# Changing a helical minibinder against an ABM domain

The starting design was an 86-residue minibinder that rested its first and third helices against an ABM domain-containing protein from Actinomycetes.

Target sequence, possibly one domain of the protein: MTAIRSHHYRVSPEKFDEFSTRRAAVIDAVRAKHPALTATRLARLEDGSYSDVWVWESAEQMGAALADLPNTPEAFAAMSMADGNVALNGTVLQER

Starting design: AAAAEDDEEMERRLMQLAEILRELYRLLRNNPSDREEYRRLRRLFHEFVYHYHRHHHHGHHHHHHELRELAEQIMRILRRFARRYI

Backbone model:
Amino acid sequence: MTAIRSHHYRVSPEKFDEFSTRRAAVIDAVRAKHPALTATRLARLEDGSYSDVWVWESAEQMGAALADLPNTPEAFAAMSMADGNVALNGTVLQER
Amino acid sequence: AAAAEDDEEMERRLMQLAEILRELYRLLRNNPSDREEYRRLRRLFHEFVYHYHRHHHHGHHHHHHELRELAEQIMRILRRFARRYI
Repeated sequence: MTAIRSHHYRVSPEKFDEFSTRRAAVIDAVRAKHPALTATRLARLEDGSYSDVWVWESAEQMGAALADLPNTPEAFAAMSMADGNVALNGTVLQER
Repeated sequence: AAAAEDDEEMERRLMQLAEILRELYRLLRNNPSDREEYRRLRRLFHEFVYHYHRHHHHGHHHHHHELRELAEQIMRILRRFARRYI
């Protein structure tokens, strides 16, 4: 069953280009080891914060990738530029 | 040759972990509730480095059990932080 990890965070406008570069490196590093990552979607919300949703083939494969993050320094480098990150795991119930 | 490659790989992993700890400190800057656990993580890392280099200088693997236990504790804490901040 398709799973997601939904992030909400802020990145200062001055740092966003560098953050975006680091985020791309995280995606590359994670996909190299965890091909179950099928999509990512980064959106700027109306209050200037960001919604960042990563889509996985299954909750089990997502959990394995999360457990491997200590071996993925790129992830820490990217998220250290973000403030107030709140992340929640979820299951896709409907796609229309 | 195998032992030398193991030492090189361990040094790379230690440098990688040191980088993660620096980035994690930045992640925690506005969340004081995690300060104590972060300090514990840093103590465990420094203890691991101390035992690794002491073992390396003496040339015997008597301390493998201690290093494995420290690594497991370090990874457990890092996984909790990763779930919260990543």

Helix 1 lay along the target's helical surface from P73 to S80 and reached its loop residue D83. Helix 3 covered target A67, L69 and P70, while the binder's final residues hydrogen-bonded to R5, H7 and N85. All structures and effects on binding described here were computed, and none was measured. Each variant was built on, and compared with, the best design so far, called the reference.

## R to Y at position 26, L to G at 78, Y to N at 85

Binder R26 rested on target S80 and L78 on P70, while Y85 made a backbone hydrogen bond with target N85. Computed binding went down sharply, and no reliable complex emerged. Glycine removes a packing side chain and tends to destabilize helices, though any of the changes could have been responsible.

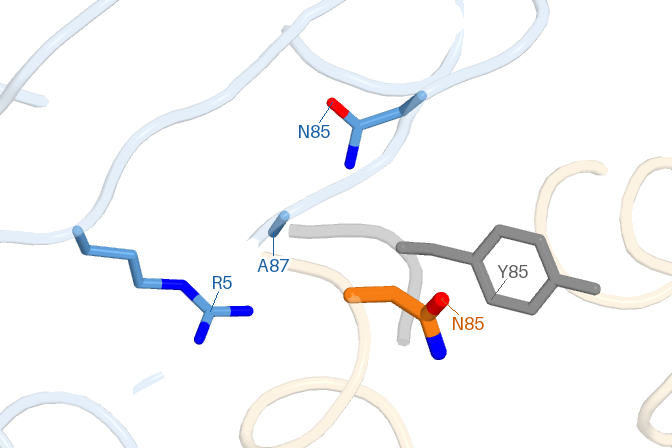
Y to N at position 85 near target R5, N85 and A87, with the old side chain gray, the new one orange and target residues blue. Dashes in these pictures mark polar contacts in a single prediction; only those that persist from model to model count as bonds in the text.

## I to L at position 20, L to A at 78, R to T at 83

Binder I20 touched target P73 and F76, L78 met P70, and R83 made a backbone hydrogen bond to R5. The variant was expected to reduce affinity greatly. Its placement was uncertain, but alanine may have been too short to cover P70.

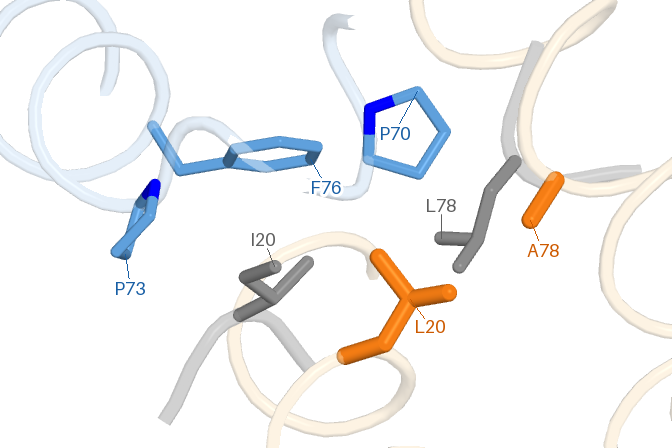
I to L at position 20 and L to A at 78, with target P70, P73 and F76.

## I to S at position 20, N to G at 30, A to F at 82

Binder I20 lay against target P73 and F76, loop residue N30 grazed D83, and A82 in helix 3 touched L69. Computed binding fell steeply, leaving no dependable pose. Serine gave up hydrophobic surface, while phenylalanine may have crowded a space that fitted alanine.

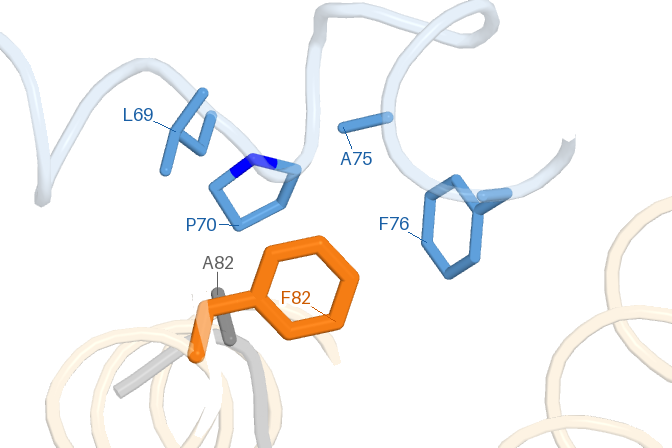
A to F at position 82, with target L69, P70 and F76.

## I to Y at position 20, L to I at 24, Y to L at 85

Binder I20 contacted target P73 and F76, L24 brushed F76, and Y85 bonded through the backbone to N85. A large loss of affinity was predicted. The binder could not be placed confidently, perhaps because tyrosine was too bulky between the two target rings.

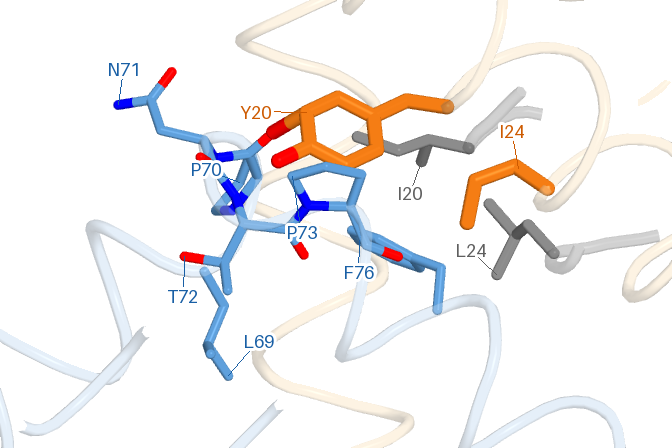
I to Y at position 20 and L to I at 24, with target P73 and F76.

## I to L at position 20, L to I at 27, R to K at 79

Binder I20 sat on target P73 and F76, and L27 on M79 and S80. R79 lay across A67 and P70, hydrogen-bonding to the A67 backbone.

Computed binding hardly moved, so the starting design remained the reference. Binder L20 lost P73 and K79 lost the hydrogen bond, but I27 and L24 both gained packing against target F76. These effects may have cancelled.

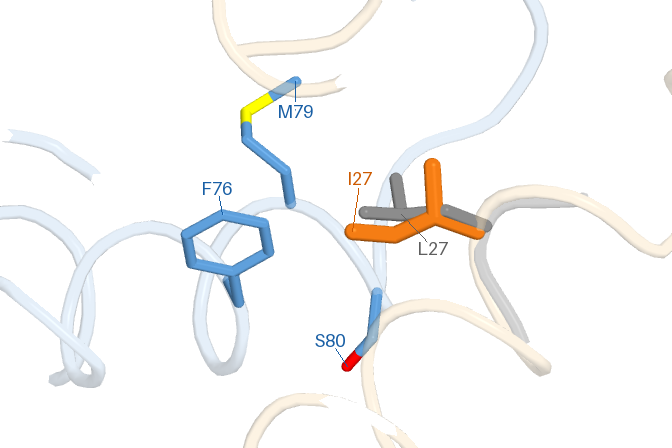
L to I at position 27, with target F76, M79 and S80.

## A to G at position 2, L to I at 27, H to E at 55

Binder L27 touched target M79 and S80, whereas A2 in helix 1 and H55 in helix 2 had no lasting target contact.

Computed binding went up, and all three changes entered the reference. Binder I27 added a contact with target F76, plausibly extending the hydrophobic interface. Contacts could not explain any contribution from G2 or E55, which stayed off the target.

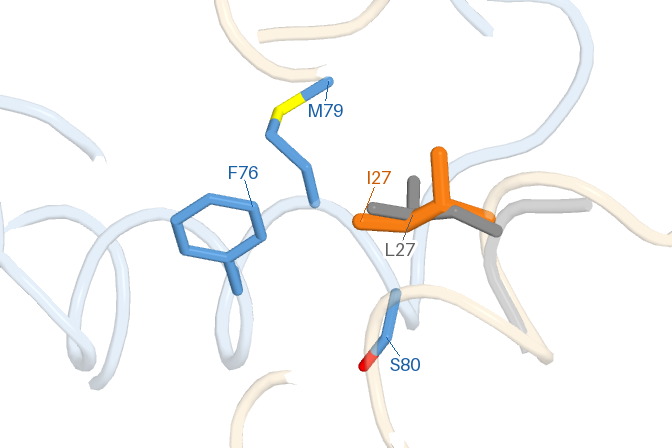
L to I at position 27 beside target F76, M79 and S80.

## M to F at position 75, L to M at 78, I to H at 86

Binder M75 and L78 shared target P70. Terminal I86 nestled among L69, A75, F76 and M79, with a backbone hydrogen bond to H7. The changes were expected to reduce affinity severely, and no trustworthy pose resulted. Polar histidine probably suited that nonpolar pocket poorly.

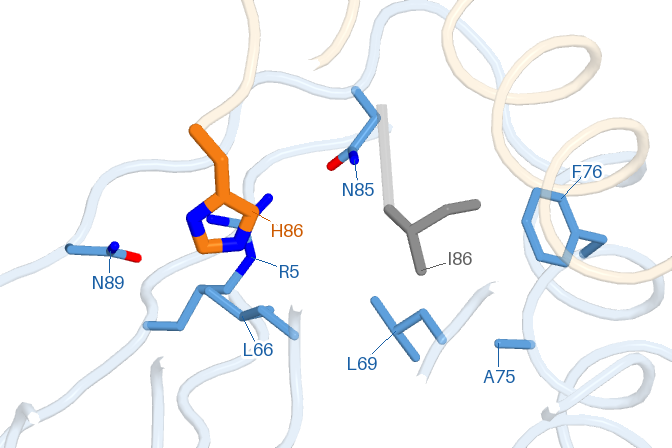
I to H at position 86, overlaid on the reference pose, with target L69, A75 and F76.

## R to K at position 29, R to G at 79, R to Q at 83

Binder R29 formed a salt bridge with target D83 and hydrogen-bonded to the S80 backbone. R79 covered A67 and P70, and R83 bonded to R5.

Computed binding went down. Binder Q83 kept its backbone bond and reached target L66, but G79 only skimmed P70 and K29 lost steady contact. Positive charge alone apparently could not replace arginine's reach and hydrogen-bonding geometry at 29.

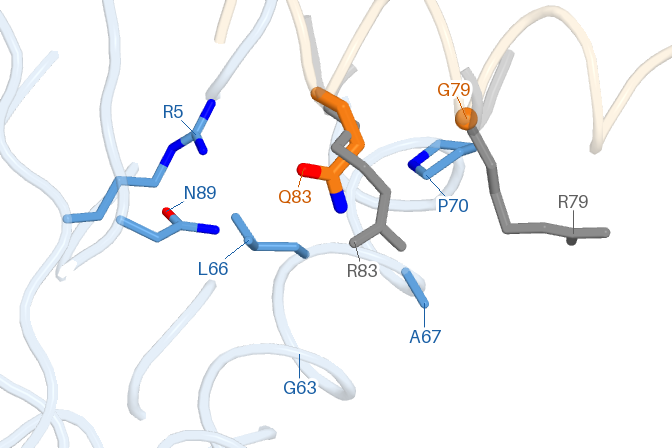
R to Q at position 83 and R to G at 79, with target R5, L66, A67 and P70.

## R to H at position 26, A to L at 82, Y to M at 85

Binder R26 met target S80, A82 met L69, and Y85 bonded to N85. Computed binding dropped heavily, without a credible complex. A second enlargement of position 82 again suggested limited room, although the other changes clouded that reading.

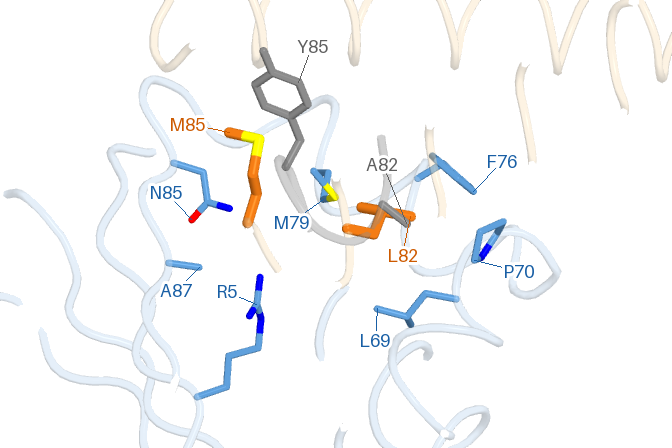
A to L at position 82 and Y to M at 85, with target L69, F76 and N85.

## I to F at position 20, Y to N at 85, I to V at 86

Binder I20 touched target P73 and F76, Y85 bonded to N85, and I86 filled the pocket beside L69. Much lower affinity was expected, and the pose was unresolved. An aromatic ring at 20 and asparagine at 85 had both appeared in earlier losses, so either was suspect.

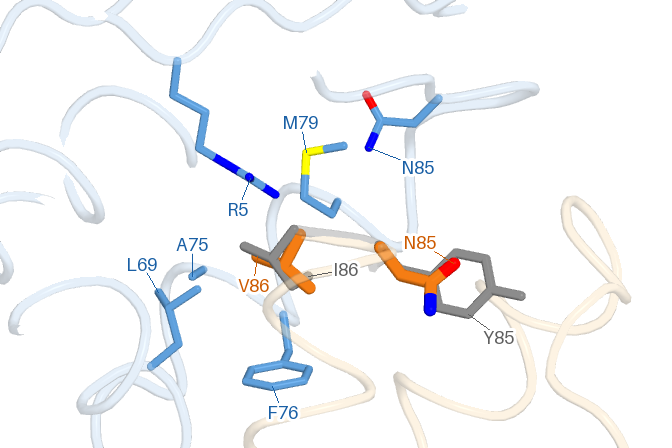
I to V at position 86 and Y to N at 85, with target L69, F76, M79 and N85.

## E to Q at position 23, R to S at 79, I to V at 86

Binder E23 in helix 1 lay on target F76, A77 and S80, hydrogen-bonding to S80. R79 covered A67 and P70, and I86 occupied its pocket.

Computed binding was essentially unchanged, and the reference stayed. Binder Q23 bonded to the target's A77 backbone instead, S79 made only glancing contacts, V86 lost M79, and L78 gained F76. Valine thus seemed tolerable, making it an unlikely sole cause of the preceding loss.

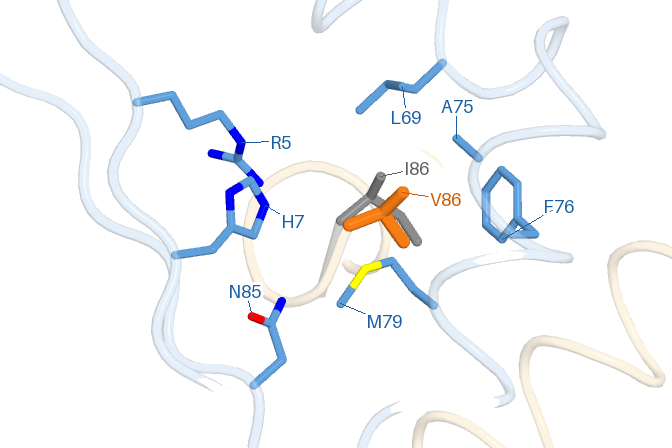
I to V at position 86, with target L69, A75, F76 and M79.

## R to S at position 83, Y to F at 85, I to M at 86

Binder R83, Y85 and I86 made backbone hydrogen bonds to target R5, N85 and H7, respectively, with I86 also filling the pocket.

Computed binding went far down. Binder S83 retained its bond, but F85 lost its own and only brushed the target. M86 added a backbone bond to R5 while losing target M79. The terminus may have been less well seated.

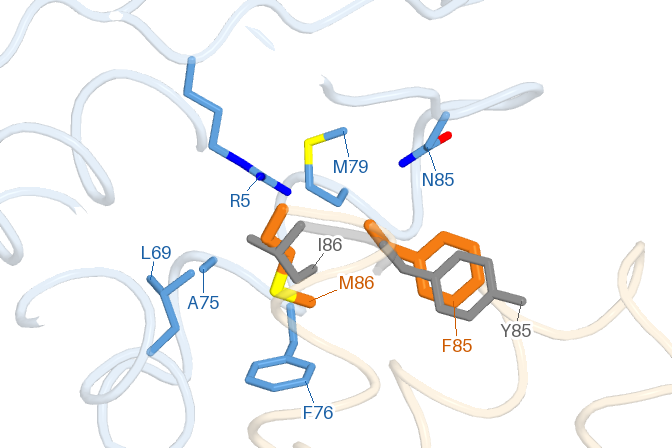
I to M at position 86 and Y to F at 85, with target R5, M79 and N85.

## L to F at position 78, R to W at 79, R to K at 83

Binder L78 and R79 both touched target P70, R79 also reached A67, and R83 bonded to R5. This combination was expected to reduce affinity drastically. No convincing pose was found, possibly because adjacent aromatic side chains held helix 3 off the target.

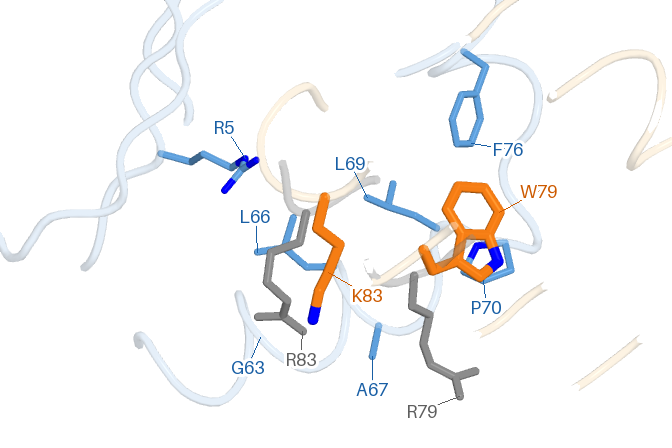
R to W at position 79 and R to K at 83, with target R5, A67 and P70.

## R to Q at position 26, L to M at 78, R to Q at 83

Binder R26 contacted target S80, L78 contacted P70, and R83 bonded to R5. Computed binding declined sharply, with no reliable placement. The changes removed two positive charges and a branched side chain, but their effects could not be separated.

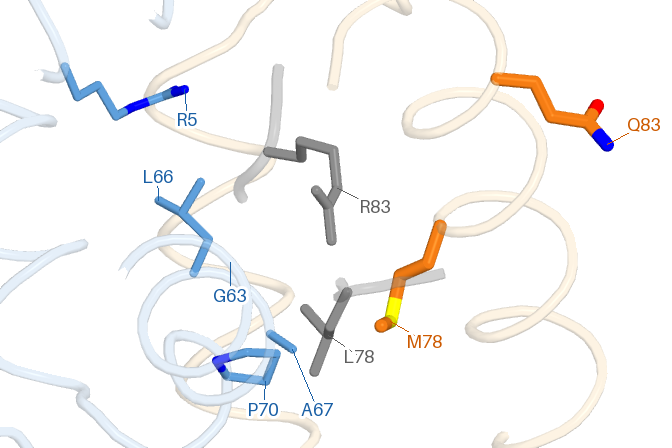
R to Q at position 83 and L to M at 78, overlaid on the reference pose, with target R5 and P70.

## Q to Y at position 16, R to N at 83, I to L at 86

Binder Q16 in helix 1 rested on target P73, R83 bonded to R5, and I86 sat in the pocket. Affinity was predicted to go down. All three replacements preserved their contacts, although binder A82 shifted from target L69 to P70. Leucine's different branching may have nudged helix 3, but the contacts explained little.

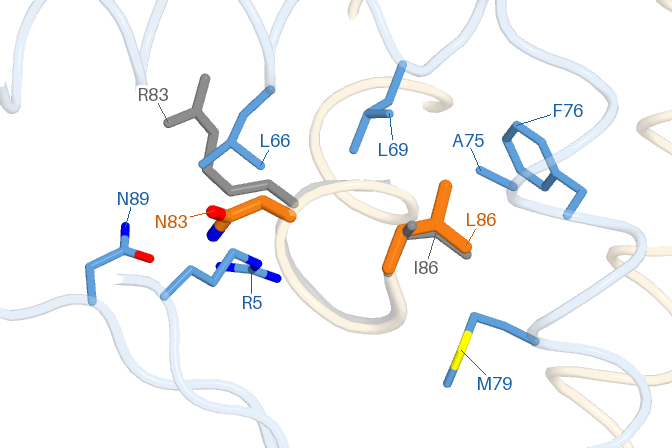
I to L at position 86 and R to N at 83, with target R5, L69 and F76.

## R to F at position 29, A to Q at 82, R to K at 83

Binder R29 held target D83 and S80, A82 touched L69, and R83 bonded to R5.

A steep fall in computed binding followed. Binder K83 kept its bond, but uncharged F29 lost steady contact. Q82 spread across target L69 and P70 while I86 lost L69, suggesting that the larger residue disturbed the terminal packing.

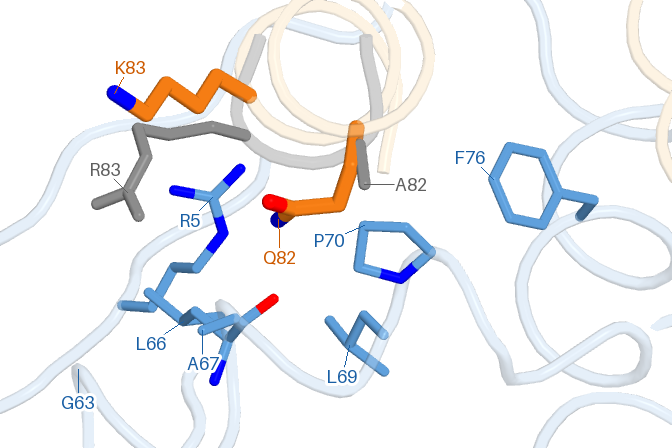
A to Q at position 82 and R to K at 83, with target R5, L69 and P70.

## E to Q at position 23, L to H at 24, R to V at 26

Binder E23 spanned target F76, A77 and S80, L24 touched F76, and R26 touched S80. The variant was expected to reduce affinity greatly and had no dependable pose. Because Q23 had been tolerated earlier, polar histidine beside target F76 or the loss of binder R26 seemed likelier causes.

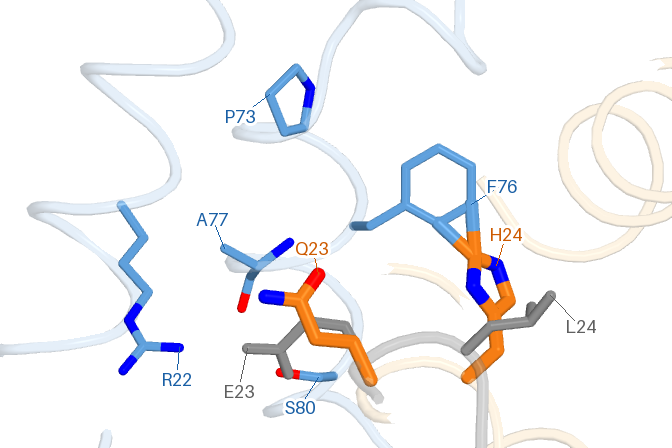
E to Q at position 23 and L to H at 24, with target F76, A77 and S80.

## E to L at position 19, E to S at 23, L to I at 78

Binder E19 in helix 1 had no steady target contact. E23 lay on F76 and A77 and hydrogen-bonded to S80, while L78 touched P70.

These changes were expected to enhance affinity, and all were kept. Binder L19 reached target P73, S23 touched F76 and bonded to the A77 backbone, and I78 covered P70 and F76. Binder I20 gained P70, and A82 gained F76 and a backbone bond to R5, although I27 lost F76 and Y85 lost its hydrogen bond. Closer nonpolar packing probably helped, but no change was tested alone.

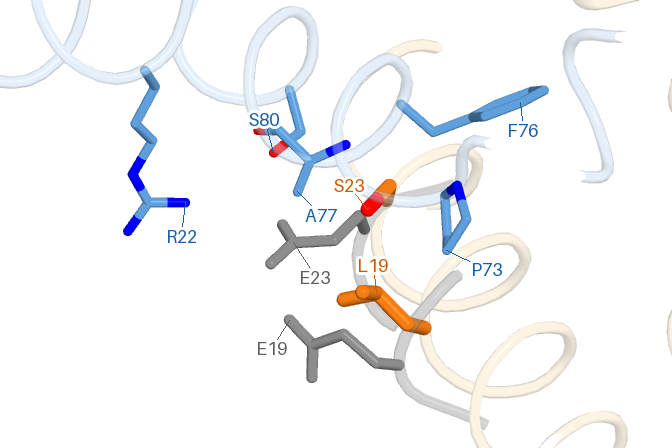
E to S at position 23 and E to L at 19, with target P73, F76 and A77.

## What the predictions favored

The last variant was the best overall, with a confidently modelled interface and computed binding far above the start. It carried G2, L19, S23, I27, E55 and I78.

Final design: AGAAEDDEEMERRLMQLALILRSLYRILRNNPSDREEYRRLRRLFHEFVYHYHREHHHGHHHHHHELRELAEQIMRIIRRFARRYI

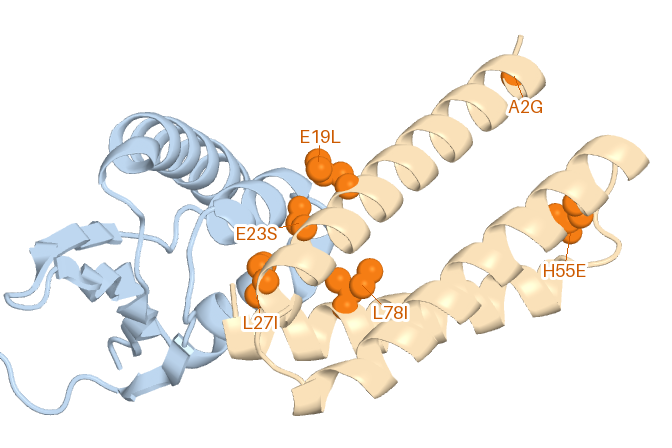
The final complex, with the target pale blue, the binder pale orange and side chains that differ from the start as orange spheres.

The predictions favored branched aliphatic side chains over the target's P70, P73, F76 and M79, supplied by binder L19, I20, L24, I27 and I78. Small residues suited positions 23 and 82, where the helices could approach closely. Binder I86 filled the nonpolar pocket beside target L69, with valine the only tolerated alternative seen.

Around this core, the predictions favored R29 for its salt bridge to target D83, and terminal backbone bonds to target R5, H7 and A87. Every variant replacing binder R26, R83 or Y85 lost computed binding, though always alongside other changes. Position 79 tolerated lysine or serine. The changes to avoid, on this combined evidence, were aromatic rings at 20 or 78, very small residues at 78, enlargement at 82, and polar residues at 20, 24 or 86.